# Fitting a helical minibinder to a CBS domain-containing protein

The starting design was a 73-residue minibinder that lay against a CBS domain-containing protein, using its second and third helices and the loop between them. All structures and outcomes here were computed, not measured, so every effect on binding should be read as a prediction.

Target sequence: MRCPACHGDEQDEDEQDEQGVSMMNRATPNIVRDIMSRDCYRVSPNASITTLAKGLALHRLPGAPVVDDADRLIGFISEQDVMGRVLDSIYHDDEAPLVKEMMRHEVLSVSPNKSITDLAQEMLGPKPKIYPVVEQQRLIGIVTRRDILVALLAMRRH

Starting binder sequence: DISDAFSDEDMAALPYLDDDEFEDYFEKFIEAFTSLIAKNGIGSLSKEEKERFRRFYSKFQKERERRLRRRRR

Binder residues F29, F33, F53 and Y57 covered a hydrophobic patch formed by target M83, V86 and L87. Along helix 2, binder T34, I37 and A38 gathered around target A53. Polar links joined binder E27 to target K129, binder T34 to target E79, and binder Y57 to target Q80. Each variant was built on the template, meaning the best design so far, and compared with it. All substitutions were in the binder.

## The faces of helices 2 and 3

Y to S at position 57 was predicted to be severely damaging. In helix 3, the tyrosine had hydrogen-bonded to target Q80 while resting against Q80, M83 and L87. The variant could not be placed reliably on the target, plausibly because serine was too short to do either job.

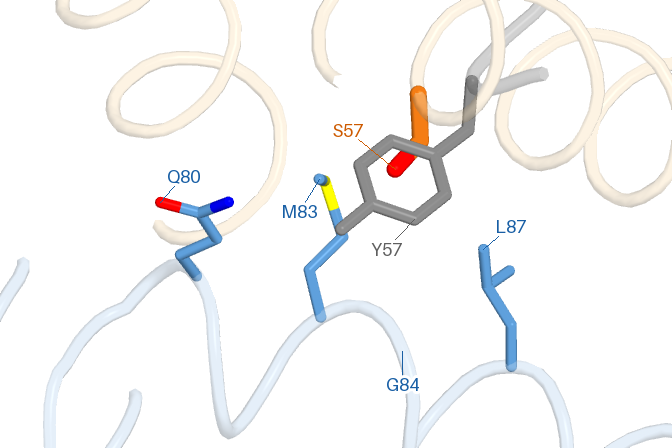
Y to S at binder position 57 beside target Q80, M83 and L87, with the old side chain in gray, the new one in orange and target residues in blue. Dashes in these pictures mark polar contacts in a single prediction; the description keeps to bonds found in a majority of the models.

With E to W at position 31, A to L at position 38 and F to L at position 53, the modelled interface deteriorated sharply. Binder E31 had grazed target E79, A38 had sat against target A53 and K54, and F53 had met target L87. No dependable binding arrangement emerged, and the damage could not be assigned to any one substitution.

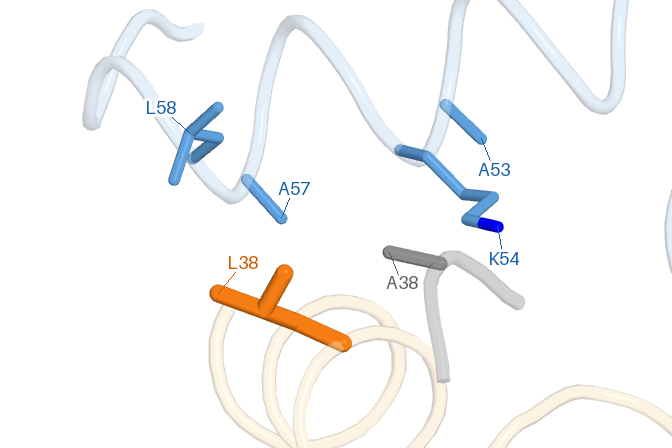
A to L at binder position 38, near target A53, K54, A57 and L58.

A to Y at position 38 was predicted to destabilize the complex greatly. The alanine methyl group had fitted against target A53 and K54, whereas the tyrosine variant had no well-defined position on the target. A large ring probably needed more room than this part of helix 2 allowed.

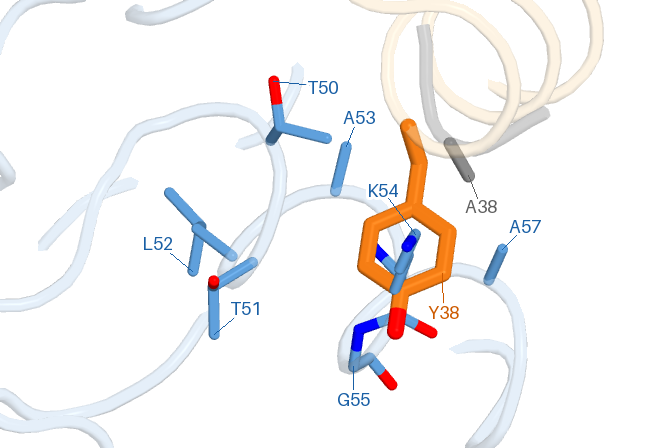
A to Y at binder position 38, with the variant overlaid on the template's pose near target T50, A53, K54 and A57.

## The connecting loop and neighboring helix 2

G to H at position 41 was predicted to be highly damaging. This loop glycine had only brushed target T50, yet the histidine variant found no reliable placement. So light a contact did not explain the loss; the loop may have needed a backbone shape that glycine adopts easily.

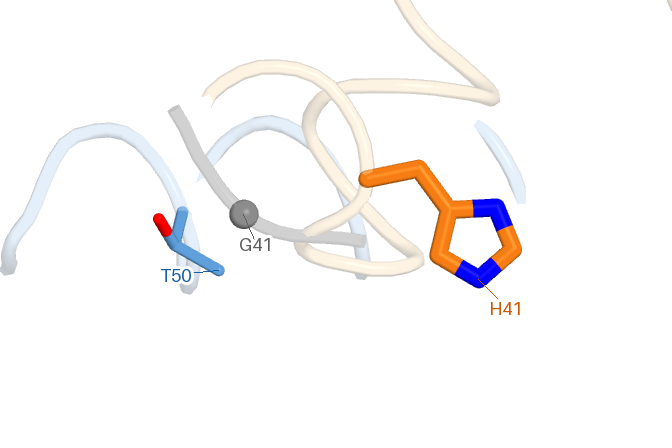
G to H at binder position 41, with the variant overlaid on the template's pose beside target T50.

T to I at position 34 was predicted to stabilize the complex. Isoleucine gave up the threonine's hydrogen bond to target E79, but stayed against A53 and E79 and also reached V82. Elsewhere, binder I30 gained target M83, binder I42 lost target I49, and binder E31 came close to the similarly charged target E79. The added hydrophobic packing apparently outweighed the costs, and this variant became the template.

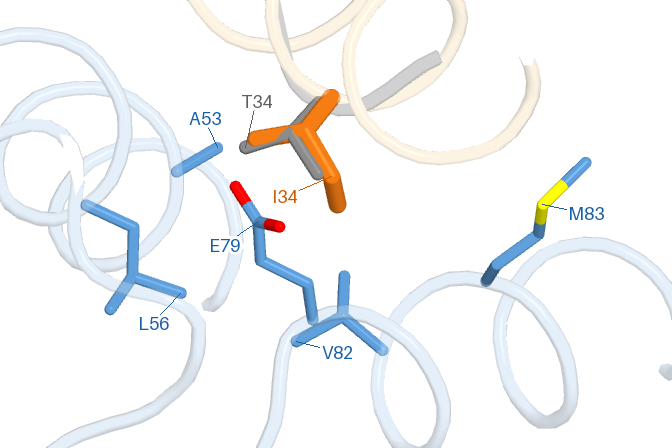
T to I at binder position 34, among target A53, L56, E79, V82 and M83.

The combination of E to D at position 27, I to L at position 42 and E to V at position 49 was predicted to be advantageous. Binder D27 kept the salt bridge to target K129. Binder L42 touched target V86 and A96, as isoleucine had, and added a backbone hydrogen bond to target T50. Position 49 made no lasting contact before or after. The new loop bond was a plausible contributor, although no substitution was tested alone. All three were carried into the new template.

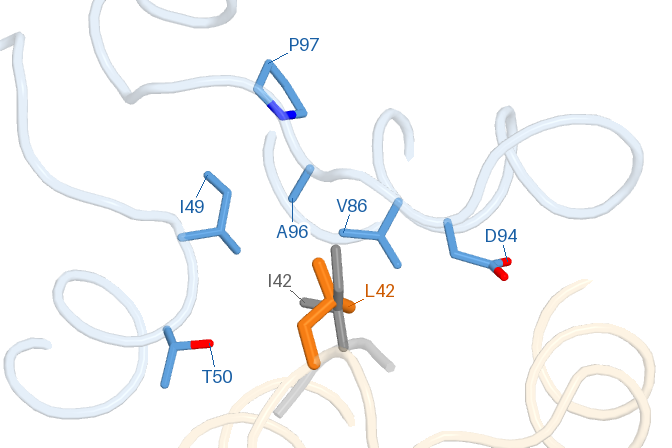
I to L at binder position 42, near target I49, T50, V86 and A96.

## Around target E79 and Q80

E to R at position 31, K to L at position 50 and Y to W at position 57 were together predicted to be tolerated, with no clear gain. Binder R31 replaced a like-charge pairing with a salt bridge to target E79. Binder L50 lost the lysine's contact with target I90 and only skimmed L87, while binder W57 added target G84 but lost the hydrogen bond to Q80. Gains and losses may have cancelled, and the template was kept.

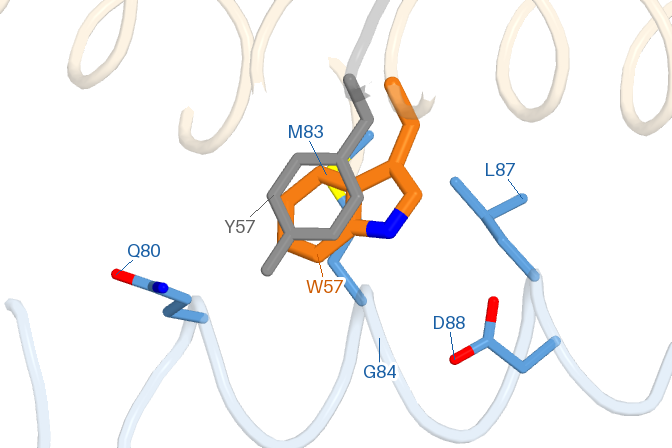
Y to W at binder position 57, facing target Q80, M83, G84, L87 and D88.

On its own, E to R at position 31 left the modelled interface about as good as before. The like-charge pairing with target E79 disappeared, but this time arginine made only glancing contact with it. Removing that repulsion seemed to be worth little, and the substitution was not retained.

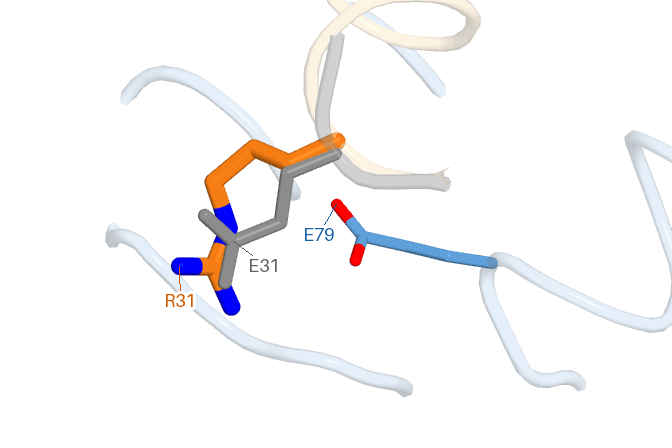
E to R at binder position 31, next to target E79.

Y to W at position 57, made alone, was predicted to destabilize the complex. Tryptophan still covered target Q80, M83 and L87 and extended to G84, but the hydrogen bond to Q80 was gone. The broader ring apparently did not repay that loss, which suggested that its companion substitutions had compensated in the earlier combination.

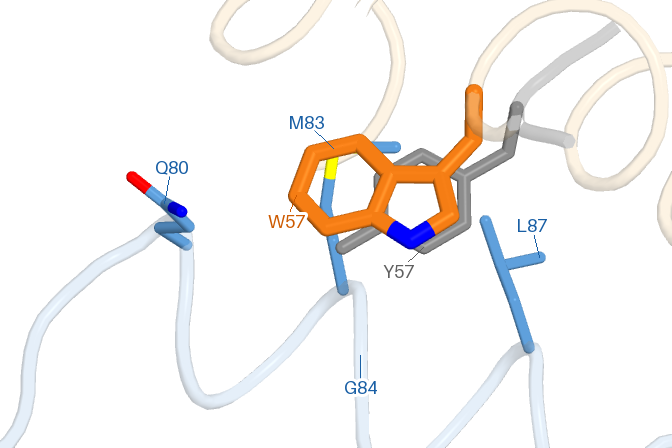
Y to W at binder position 57, beside target Q80, M83, G84 and L87.

Q to K at position 61 was predicted to be neutral. The helix 3 glutamine had scarcely reached target Q80, and lysine held no persistent contact. This fitted a peripheral position with little to lose, and the template was unchanged.

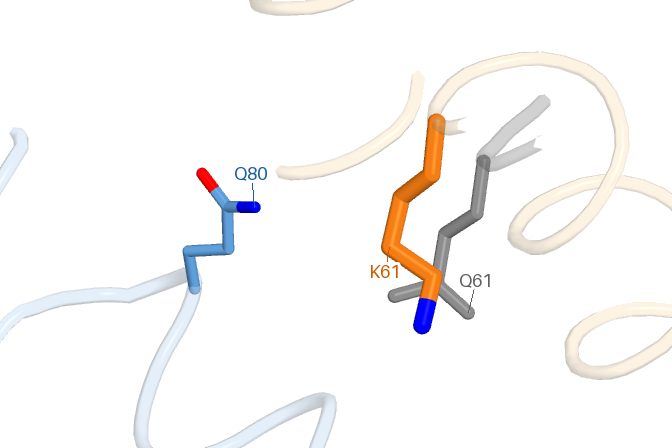
Q to K at binder position 61, near target Q80.

## The edge near target T50 and A53

After G to M at position 41, the modelled interface deteriorated. Methionine found no stable partner in place of glycine's light touch on target T50. Binder I37 gained target I49, but binder L42 lost its backbone hydrogen bond to T50. Together with the histidine result, this suggested that a side chain here disturbed the shape of the loop.

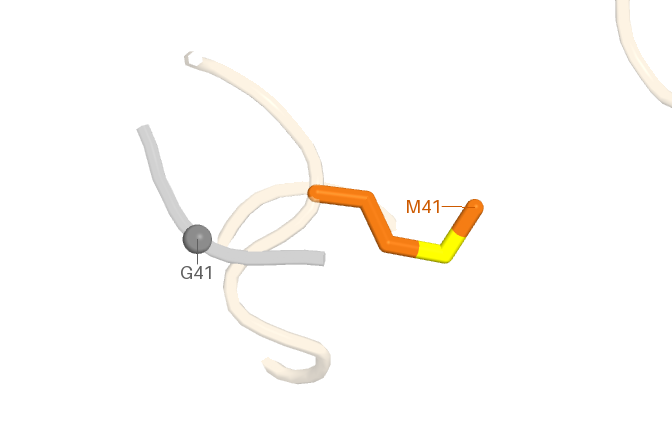
G to M at binder position 41, with the old binder overlaid on the new pose and no target residue close enough to be drawn.

A variant carrying E to F at position 31, I to V at position 37 and R to I at position 64 was predicted to be damaging. Binder F31 reached target A57, and V37 kept target A53. However, the template's hydrogen bond from R64 to target Q80 vanished, as did the packing of binder Y57 against Q80. New salt bridges from binder E23 to target K129 and R145, and a contact from binder F26 to Q80, did not rescue the variant. The disturbance around Q80 was a possible cause, though the substitutions were not separated.

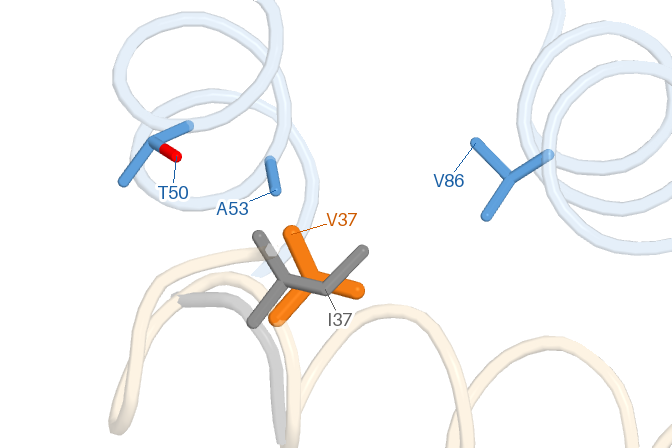
I to V at binder position 37, near target T50, A53 and V86.

## The patch around target M83 and L87

E to R at position 31, F to W at position 33 and Y to F at position 57 were jointly predicted to destabilize the complex severely. Binder R31 only brushed target R60 and E79. Binder W33 held target M83 but lost V86 and L87, while binder F57 kept only L87 and lacked the hydroxyl needed to bond with Q80. The salt bridge to target K129 also broke, and binder F29 and I30 lost target M83 and Q80, respectively. Scattered gains, including a hydrogen bond from binder K50 to target S89, did not offset what looked like a broad shift in fit.

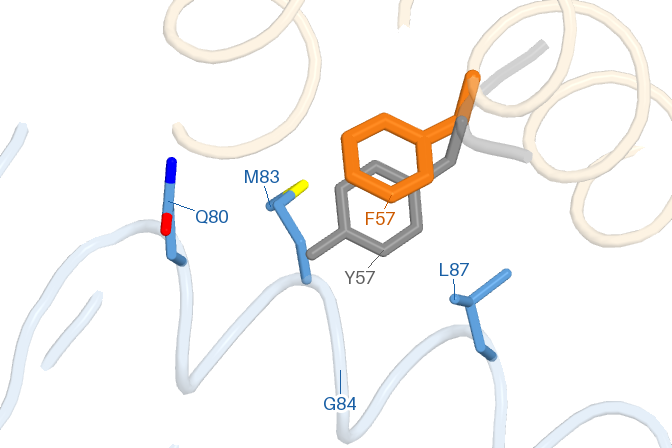
Y to F at binder position 57, beside target Q80, M83, G84 and L87.

R to W at position 54 was predicted to be very damaging. Arginine had lain against target L87 and I90 in the template, whereas tryptophan touched only L87. A helical turn away, binder Y57 gained target G84 but lost both its packing and its hydrogen bond with Q80. The bulky ring may have acted largely by unsettling this neighbor.

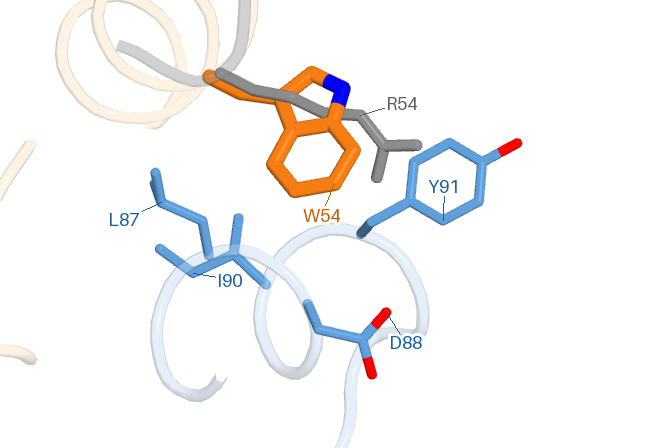
R to W at binder position 54, near target L87, D88, I90 and Y91.

With Y to M at position 57, the modelled interface deteriorated greatly. Methionine retained target L87 but lost Q80 and M83, and binder F29 also left M83. Binder R54 gained packing and a hydrogen bond with target Y91, which was not enough. Across the replacements at position 57, tyrosine's advantage seemed to lie in combining a ring with a well-placed hydroxyl.

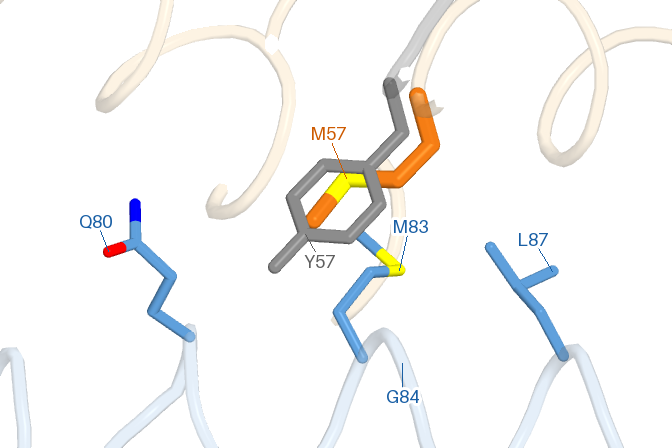
Y to M at binder position 57, facing target Q80, M83, G84 and L87.

## Along helix 2 and its flanking contacts

I to L at position 30 was predicted to be tolerated, without benefit. Leucine kept target Q80 and M83 and released E79, while binder I37 picked up target I49. The site appeared to accept either of these similarly sized hydrophobic residues, and the template kept isoleucine.

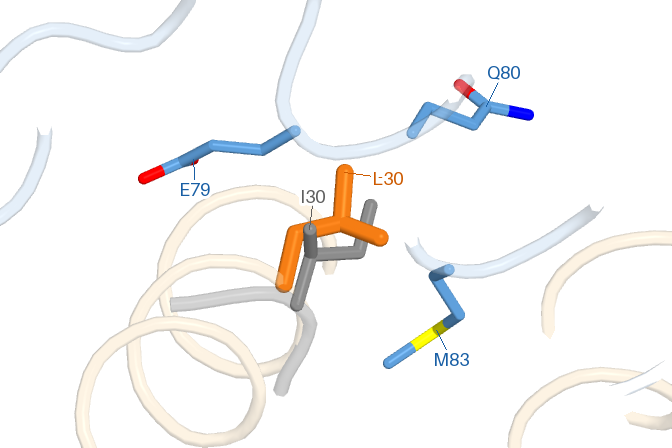
I to L at binder position 30, beside target E79, Q80 and M83.

Combining I to V at position 34, K to L at position 50 and R to E at position 64 made little difference to predicted binding. Binder V34 kept target A53 and E79 but not V82, and binder L50 still met target I90. Position 64 lost its hydrogen bond to target Q80, while binder E31 no longer sat close to target E79. Neither the V82 contact nor that hydrogen bond seemed indispensable in this setting. The variant was not carried forward.

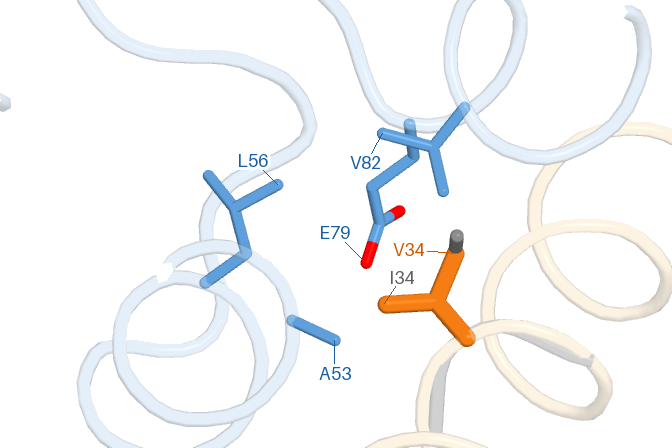
I to V at binder position 34, among target A53, L56, E79 and V82.

P in place of D at position 27 was predicted to destabilize the complex strongly. The salt bridge to target K129 disappeared, and proline made no lasting contact. Further away, binder F53 lost target M83 and binder Y57 no longer rested against target Q80. Proline lacks both a charge and a backbone amide hydrogen, so it may have distorted helix 2 as well as removing an anchor.

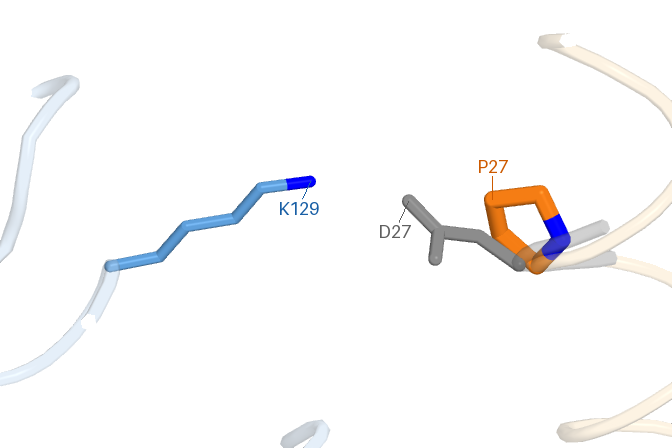
D to P at binder position 27, next to target K129.

D to S at position 27, I to A at position 34 and L to M at position 42 were predicted to be extremely damaging as a set. The original residues had supplied the salt bridge to target K129, packing around A53 and V82, and the loop's hold on T50, V86 and A96. The variant had no trustworthy placement, so the share of each substitution remained unknown.

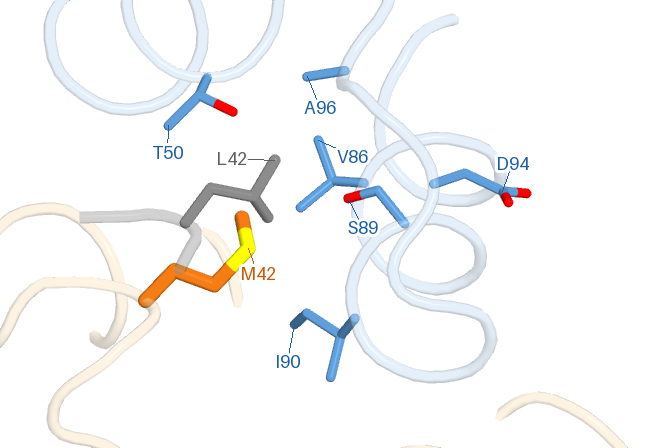
L to M at binder position 42, near target T50, V86, I90 and A96.

## The whole interface

The best design was the template carrying E to D at position 27, T to I at position 34, I to L at position 42 and E to V at position 49. Its interface was modelled with confidence and was predicted to be far better than that of the starting design.

Final binder sequence: DISDAFSDEDMAALPYLDDDEFEDYFDKFIEAFISLIAKNGLGSLSKEVKERFRRFYSKFQKERERRLRRRRR

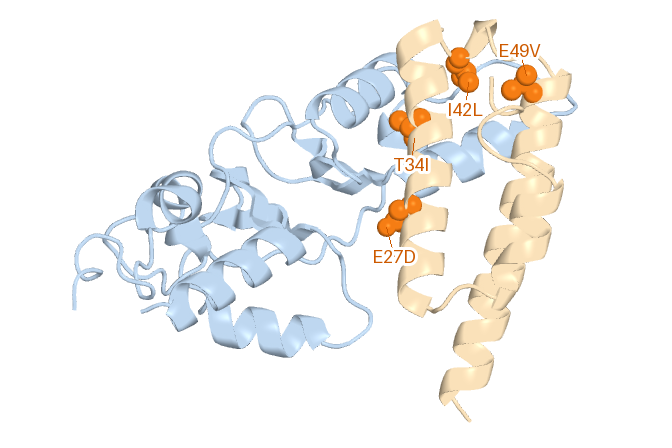
The final complex, with the target in pale blue, the binder in pale orange and side chains that differ from the start as orange spheres.

The predictions favored a binder that covered target M83, V86 and L87 with hydrophobic side chains, here F29, I30, F33 and F53. Binder Y57 was preferred over every replacement, probably because it joined this packing to a hydrogen bond with target Q80, and R54 extended the cover to target I90. Isoleucine served better than threonine at binder position 34. At the edges, the favored design paired an acidic residue at position 27 with target K129, and used a loop with G41 and L42 to hold target T50.

Binder positions 31 and 61 accepted a positive charge without gain, and position 30 accepted leucine. The predictions argued against bulk at position 38, large side chains at position 41, tryptophan at position 54, proline at position 27 and giving up the tyrosine at position 57.